Design review of a nanobody against CheW

The target is CheW from Bacillota, an adaptor protein that couples chemoreceptors to the kinase CheA in bacterial chemotaxis. The site lies mostly on its beta strands, with short stretches of helix and loop alongside, and mixes nonpolar side chains with polar and charged ones.

Target sequence: MAERQYVIFKLCGEEYGVAIQHVQEITEYKQATSVPNVPDFIEGIINLRGNITPIVSLKKKFNLQEKEIKESNRIIIINLMDKQVGFIVDDASQVLTMDEKQIENPPELLTGIERQYIIGIGKVDEKIIILLDLEKILTEKEKQEIQAM

Starting nanobody: EVQLVESGGGVVQPGGSLRLSCAASGFTVGSSYMYWYRQAAGIERELIASILDDGTISYVDSVKGRFTISRDNSENTMYLQMNSLRAEDTGLYYCARFGPSEDGGRPILSAYRRYWGQGTLVTVSS

Modelled complex:
Amino acid sequence: MAERQYVIFKLCGEEYGVAIQHVQEITEYKQATSVPNVPDFIEGIINLRGNITPIVSLKKKFNLQEKEIKESNRIIIINLMDKQVGFIVDDASQVLTMDEKQIENPPELLTGIERQYIIGIGKVDEKIIILLDLEKILTEKEKQEIQAM
Amino acid sequence: EVQLVESGGGVVQPGGSLRLSCAASGFTVGSSYMYWYRQAAGIERELIASILDDGTISYVDSVKGRFTISRDNSENTMYLQMNSLRAEDTGLYYCARFGPSEDGGRPILSAYRRYWGQGTLVTVSS
């Protein structure tokens, strides 16, 4: 297993990672335009340089405590099935390299997050980083709904 | 403006070799996160090799030992030497840079973006 790079982001004080190969862009927060008849965690859409990009609230998807949007908030854009999807995060400022020795299987008692979304738990120095597969966060039905938007 | 231009693709027989080039402008290759991706028909783009600003190099298992990523900072160019090519290596090869965003030619220091070349086609067939 080769070393892999992860974009590190925060939700409610906890650190998460996503494989950098899937990240298209990290951008400043933009208020999404609401779309009717979508799940609550879909904030709406933004126009990102001509690309209509659906925006997902990870806090709502994970049933985490919501706070006011701050200037430090970011949107992480990933490529998902020919389209870009944005994910709202509290902060995204670091890239870390991890090898497989630093990544462990997730414990059974993770709060607020389904184990199927988790690739593993990264341990870097004294930090614990929850590594996520953002494609798996959306159900197949939800992915189809985003594709139809 | 950040630009990436791939070259060196072509048709080659199995077991053959090709050297891909990624000429960069608008940023310095030696101080950037640089990547090679490939895309076969009907498949998502696959990261295959990376060289980070500190010189750290990584490969996916399917190309390890056959492909070599390198850079020449004086030419501001990244390379991918591909040896022992196989039919499954056929695809469109992209270079990419992940780094500060630019809007209208000015960097946006609080935002990051992956910039892509247009790709160069590699066909491995008899």

All structures and binding effects here are computed, not measured, and may be mistaken. Residues are numbered sequentially along each chain, not by an antibody scheme. Each candidate is made from and compared with the reference, the best design so far.

The first candidate is Arg113→Gly in the binder's CDR3. The arginine lies against target Glu25 and the like-charged Arg49. The mutant is predicted to bind worse and is set aside. It has no reliable pose, but the arginine's packing may outweigh any repulsion, and glycine may also loosen the loop.

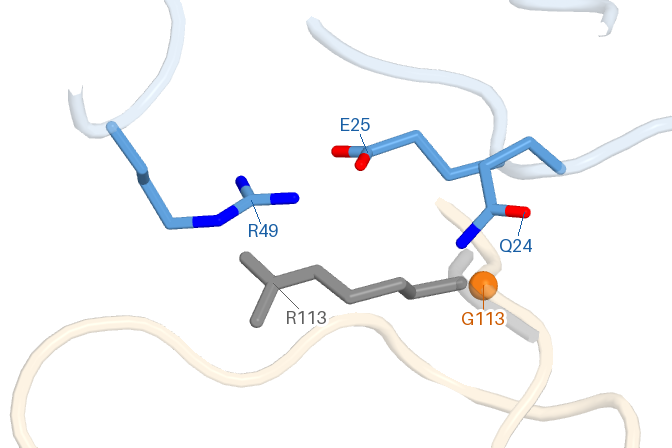
Arg113→Gly near target Gln24, Glu25 and Arg49, with the old side chain gray, the new one orange and target residues blue. Each close-up shows one of several predicted models, with close polar atoms joined by dashes; the description keeps to bonds found in a majority of the models.

Arg114→Val replaces a CDR3 side chain that hydrogen-bonds to the backbone of target Ile20 and Val23, while its own main chain bonds to Gln24. This is expected to reduce affinity, and arginine stays. The new pose is uncertain, though a valine side chain cannot donate hydrogen bonds.

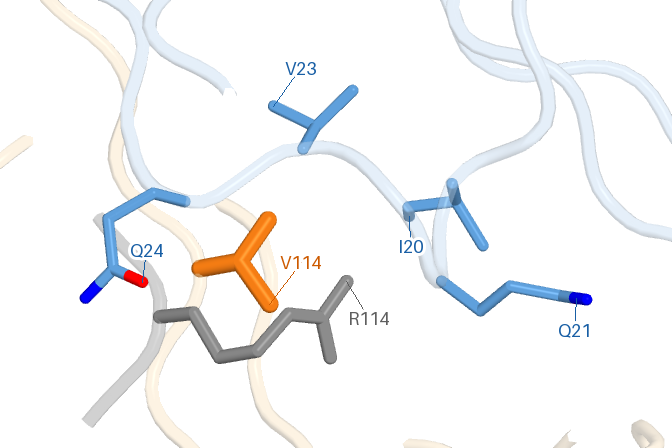
Arg114→Val with target Ile20, Gln21, Val23 and Gln24.

Arg114→Gly removes that same side chain entirely. The result is another predicted loss, again without a dependable pose. Together, the two mutations suggest that this position needs a long hydrogen-bond donor.

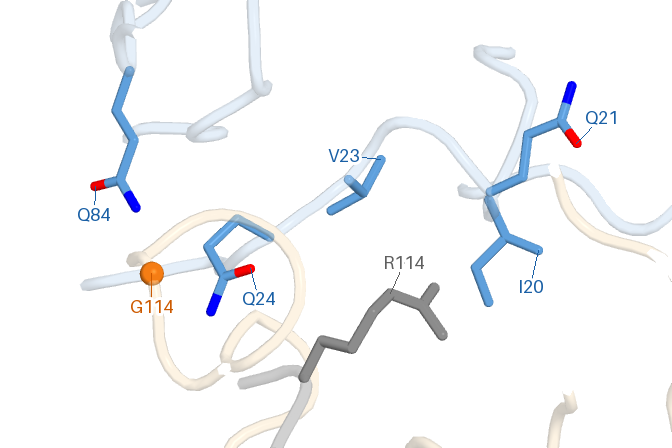
Arg114→Gly laid onto the reference pose, near target Ile20, Val23 and Gln24.

Phe98→Tyr adds a hydroxyl to a CDR3 ring resting on target Ile20 and Val23. It is predicted to bind worse, so phenylalanine remains. The complex cannot be placed with confidence; plausibly, a polar group is costly to bury among these nonpolar residues.

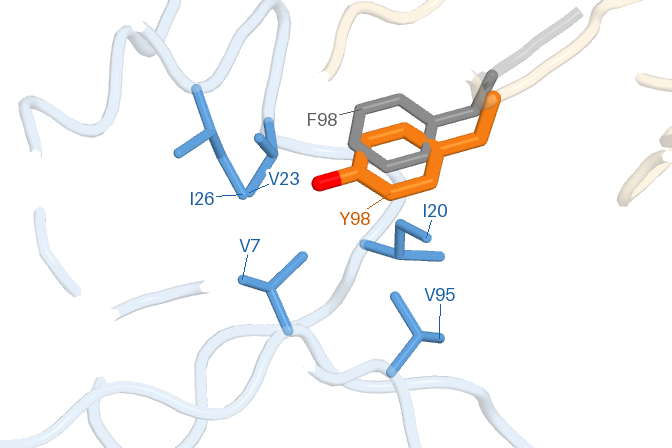
Phe98→Tyr among target Val7, Ile20, Val23, Ile26 and Val95.

Ser110→Gly alters a CDR3 residue that hydrogen-bonds to target Glu28 through its side chain and to Arg74 through its backbone. The mutation is expected to enhance affinity and enters the reference. The Arg74 bond survives, and binder Tyr35 gains one to target Gln5. The Glu28 bond seems dispensable, although the local contacts do not explain the gain.

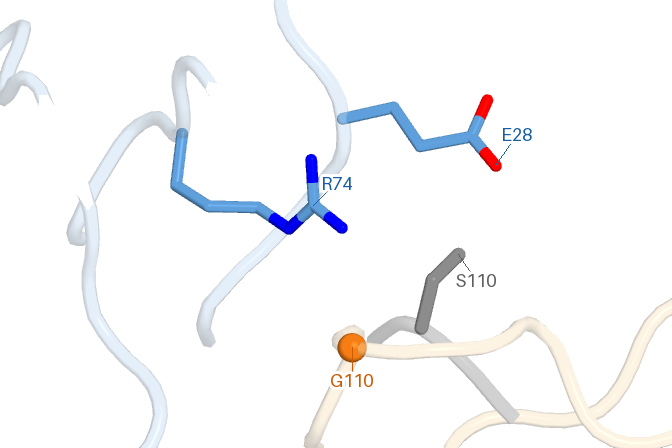
Ser110→Gly beside target Glu28 and Arg74.

Phe98→Tyr + Arg113→Lys comes next. In this reference, the phenylalanine also reaches target Ile26, and the arginine forms a salt bridge with target Glu25. The predicted loss is large, and neither mutation is kept. No trustworthy pose emerges. Tyrosine was already unfavorable alone, and lysine may add to the cost, but its share is not isolated.

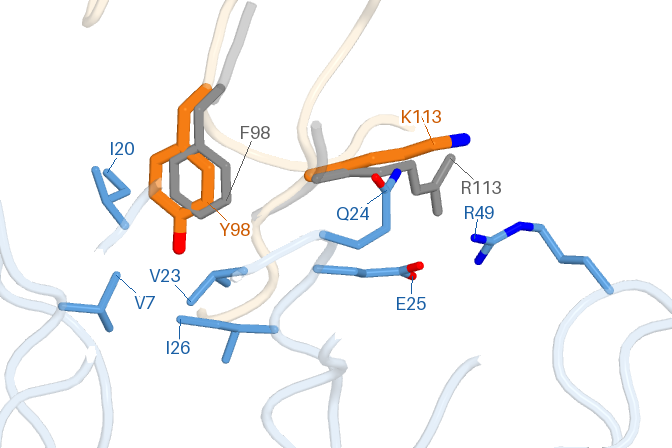
Phe98→Tyr + Arg113→Lys with target Ile20, Val23, Glu25, Ile26 and Arg49.

Ser101→Ile enlarges a CDR3 residue that only grazes target Ile26. This candidate is predicted to bind better and becomes the reference. Isoleucine settles against target Glu25, probably covering the nonpolar stem of that side chain as serine could not.

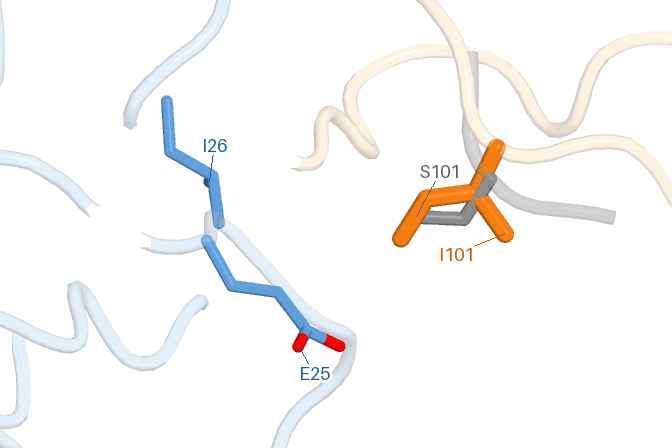
Ser101→Ile beside target Glu25 and Ile26.

Tyr35→Ile + Ser58→Thr + Tyr59→Asn spans CDR1 and CDR2. Tyr35 hydrogen-bonds to target Gln5 and touches Ile20, Ser58 bonds to the backbone of target Glu3, and Tyr59 has no consistent partner. The set is expected to reduce affinity sharply and is dropped. Ile35 makes no lasting contact, while Thr58 and Asn59 merely brush the target. In the framework, Tyr37 loses its bond to target Gln21 and Glu44 leaves target Met81, though binder Tyr33 gains a bond to Gln5. Losing the Tyr35 ring is one plausible cause among several.

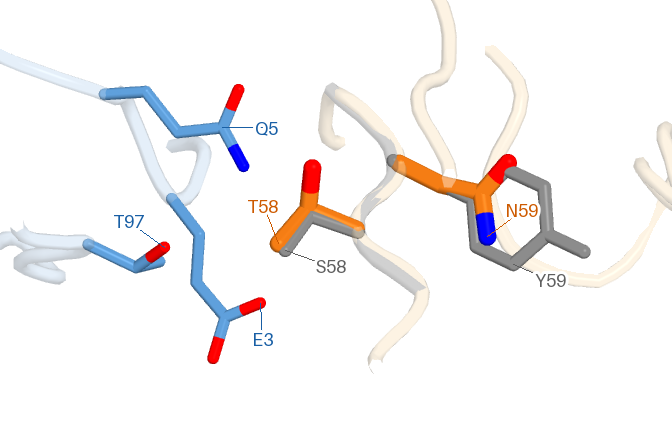
Ser58→Thr + Tyr59→Asn near target Glu3, Gln5 and Thr97, with the old binder laid onto the new pose.

Tyr35→Asn + Arg113→Tyr changes that tyrosine again, along with the arginine paired with target Glu25. A predicted loss leaves the reference as it is. Asn35 has no stable contact, and Tyr113 still lies against target Glu25 and Arg49 but forms no salt bridge. Either missing interaction could be responsible.

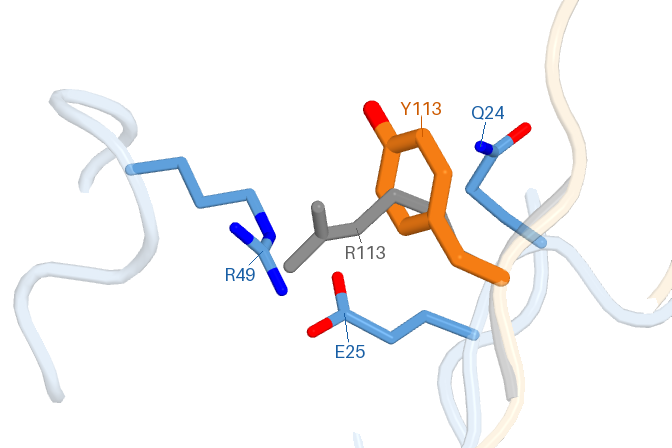
Arg113→Tyr with target Gln24, Glu25 and Arg49.

Tyr33→Glu + Phe98→Leu replaces two rings, the first in CDR1 against target Val95 and the second against target Ile20, Val23 and Ile26. The pair is predicted to bind worse and is not retained. Glu33 finds no steady partner, Leu98 reaches only Ile20, and binder Tyr112 stops packing against Ile26. Thinner coverage of the nonpolar patch is the likely reason.

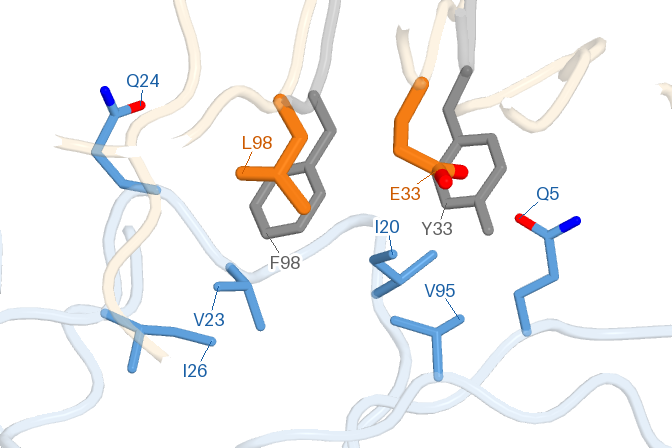
Tyr33→Glu + Phe98→Leu with target Ile20, Val23, Ile26 and Val95.

Tyr112→Phe takes the hydroxyl from a CDR3 residue that leans on target Ile26 and pairs with it backbone to backbone. Predicted binding is essentially unchanged, and the reference keeps tyrosine. Both contacts persist, so the hydroxyl appears to contribute little.

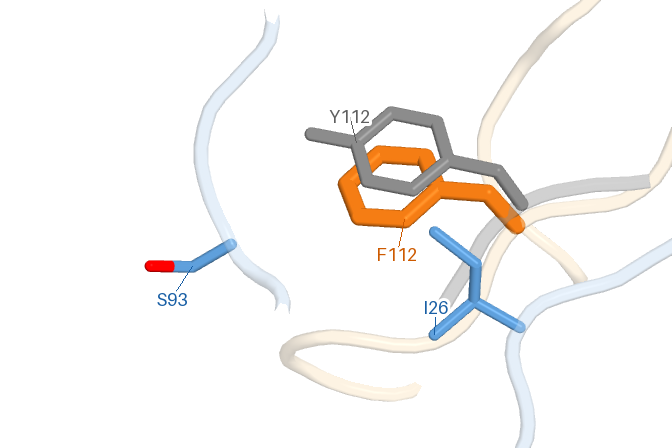
Tyr112→Phe near target Ile26 and Ser93.

Leu109→Pro + Gly110→Phe changes two CDR3 residues whose backbones hydrogen-bond to target Arg74. It brings a predicted gain, and both mutations carry forward. Pro109 keeps its bond, while Phe110 trades its own for packing against target Ala92 and Ser93. Binder Tyr112 loses its packing with Ile26. The new ring may cover unused surface and proline may stiffen the loop, but this candidate cannot separate the effects.

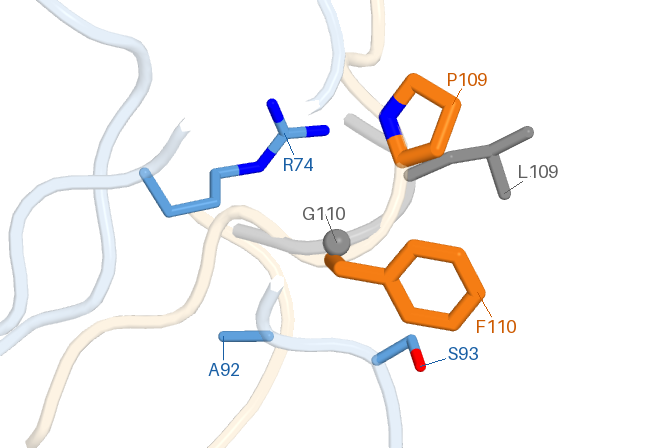
Leu109→Pro + Gly110→Phe with target Arg74, Ala92 and Ser93.

Ser50→Arg lengthens a CDR2 residue that hydrogen-bonds to target Gln5. It is expected to reduce affinity, so serine stays. Arginine touches target Met1 and Gln5 and bonds to the Glu3 backbone, and other contacts form nearby. However, binder Tyr37 and Leu47 lose their hold on target Gln21, and binder Leu52 leaves Gln5. The bulkier residue may shift the binder away from more useful contacts.

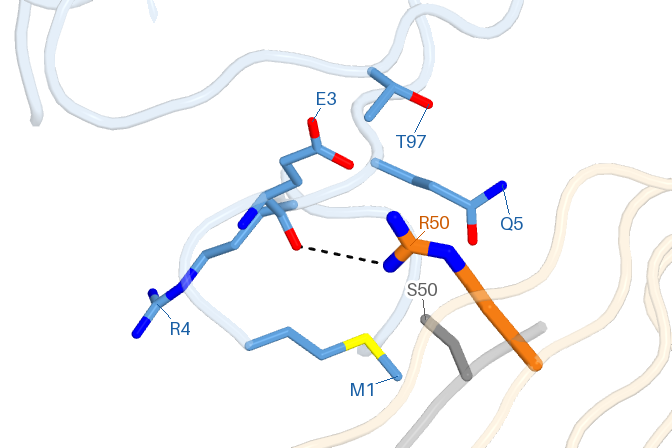
Ser50→Arg near target Met1, Glu3 and Gln5.

Phe110→Gln + Tyr112→Ala removes the ring over target Ala92 and Ser93 and trims the residue paired with target Ile26. The candidate is predicted to bind far worse and is discarded. Gln110 makes only a backbone bond to target Arg74, and Ala112 keeps the pairing. Backbone bonds apparently cannot make up for losing one or both rings.

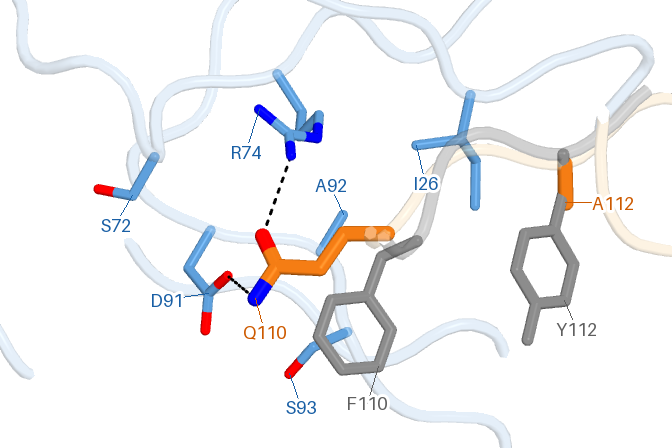
Phe110→Gln + Tyr112→Ala with target Ile26, Arg74, Ala92 and Ser93.

Phe110→Leu changes only the residue covering target Ala92 and Ser93. This is a predicted loss, and phenylalanine remains. Leucine reaches Ser93 but not Ala92, and regained hydrogen bonds, from its backbone to target Arg74 and from Tyr35 to target Gln5, do not compensate. The broad ring therefore seems to matter in its own right.

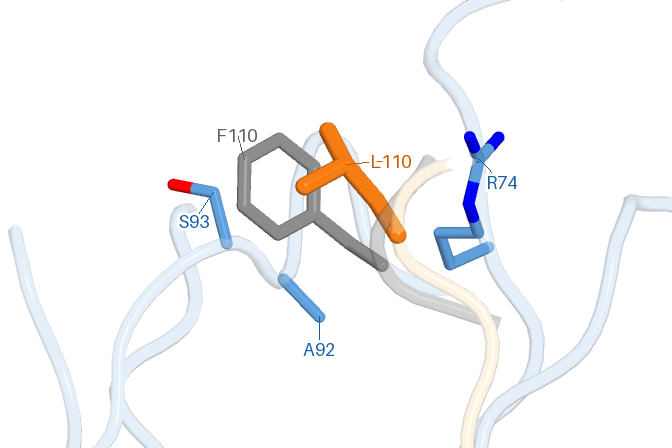
Phe110→Leu beside target Arg74, Ala92 and Ser93.

Tyr33→Phe + Ser58→Thr + Arg114→Lys touches all three CDRs. Here the tyrosine contacts target Ile20 and Val95, the serine bonds to target Gln5 and the Glu3 backbone, and the arginine holds target Ile20, Val23 and Gln24. The combination is expected to enhance affinity and becomes the reference. Phe33 keeps only Val95, Thr58 keeps the Gln5 bond and now rests against Glu3, and Lys114 reproduces the arginine's contacts. Binder Tyr35 again bonds to Gln5. A closer overall fit may explain the gain, but no single mutation can be credited.

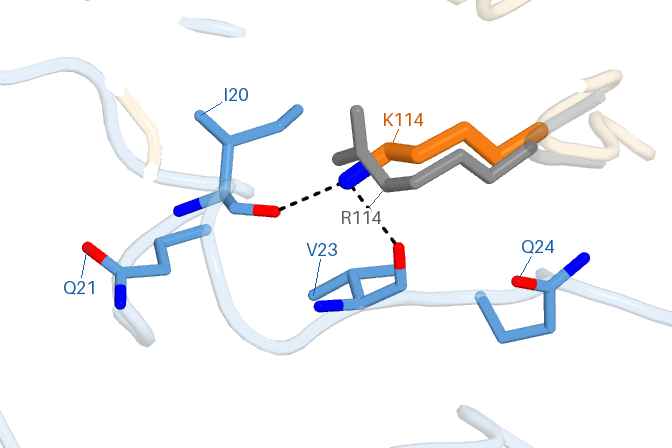
Arg114→Lys with target Ile20, Gln21, Val23 and Gln24.

That candidate is the best overall. It carries Tyr33→Phe + Ser58→Thr + Ser101→Ile + Leu109→Pro + Ser110→Phe + Arg114→Lys, has a confidently modelled interface, and is predicted to bind far better than the start.

Final sequence: EVQLVESGGGVVQPGGSLRLSCAASGFTVGSSFMYWYRQAAGIERELIASILDDGTITYVDSVKGRFTISRDNSENTMYLQMNSLRAEDTGLYYCARFGPIEDGGRPIPFAYRKYWGQGTLVTVSS

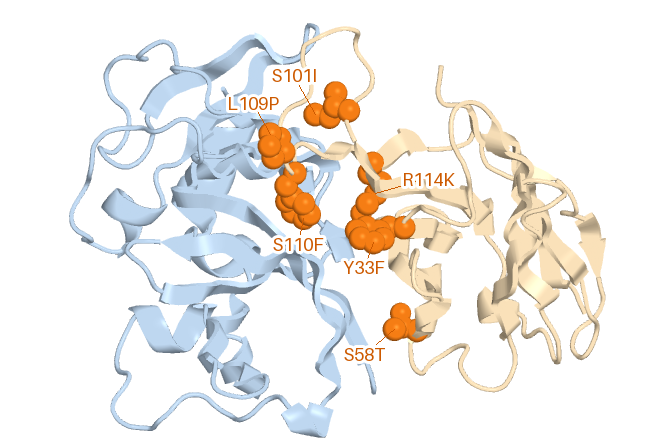
The final complex, with the target pale blue, the binder pale orange and side chains that differ from the start as orange spheres.

The predictions favor a CDR3 that pairs its backbone with target Gln24 and Ile26, through positions 114 and 112, and surrounds that pairing with nonpolar contacts. They support Phe98 on the patch of target Val7, Ile20, Val23 and Ile26, Ile101 against target Glu25, and Phe110, accompanied by Pro109, over target Ala92 and Ser93. They also favor arginine at 113 opposite Glu25 and a long positive donor, lysine or arginine, at 114; either tyrosine or phenylalanine serves at 112. Outside CDR3, the preferred designs have a small polar residue at 50, framework contacts with target Gln21 and, judging only from combined mutations, rings at 33 and 35. The predictions argue against a hydroxyl on the ring at 98, short side chains at 113 or 114, arginine at 50, and exchanging Phe110 for leucine.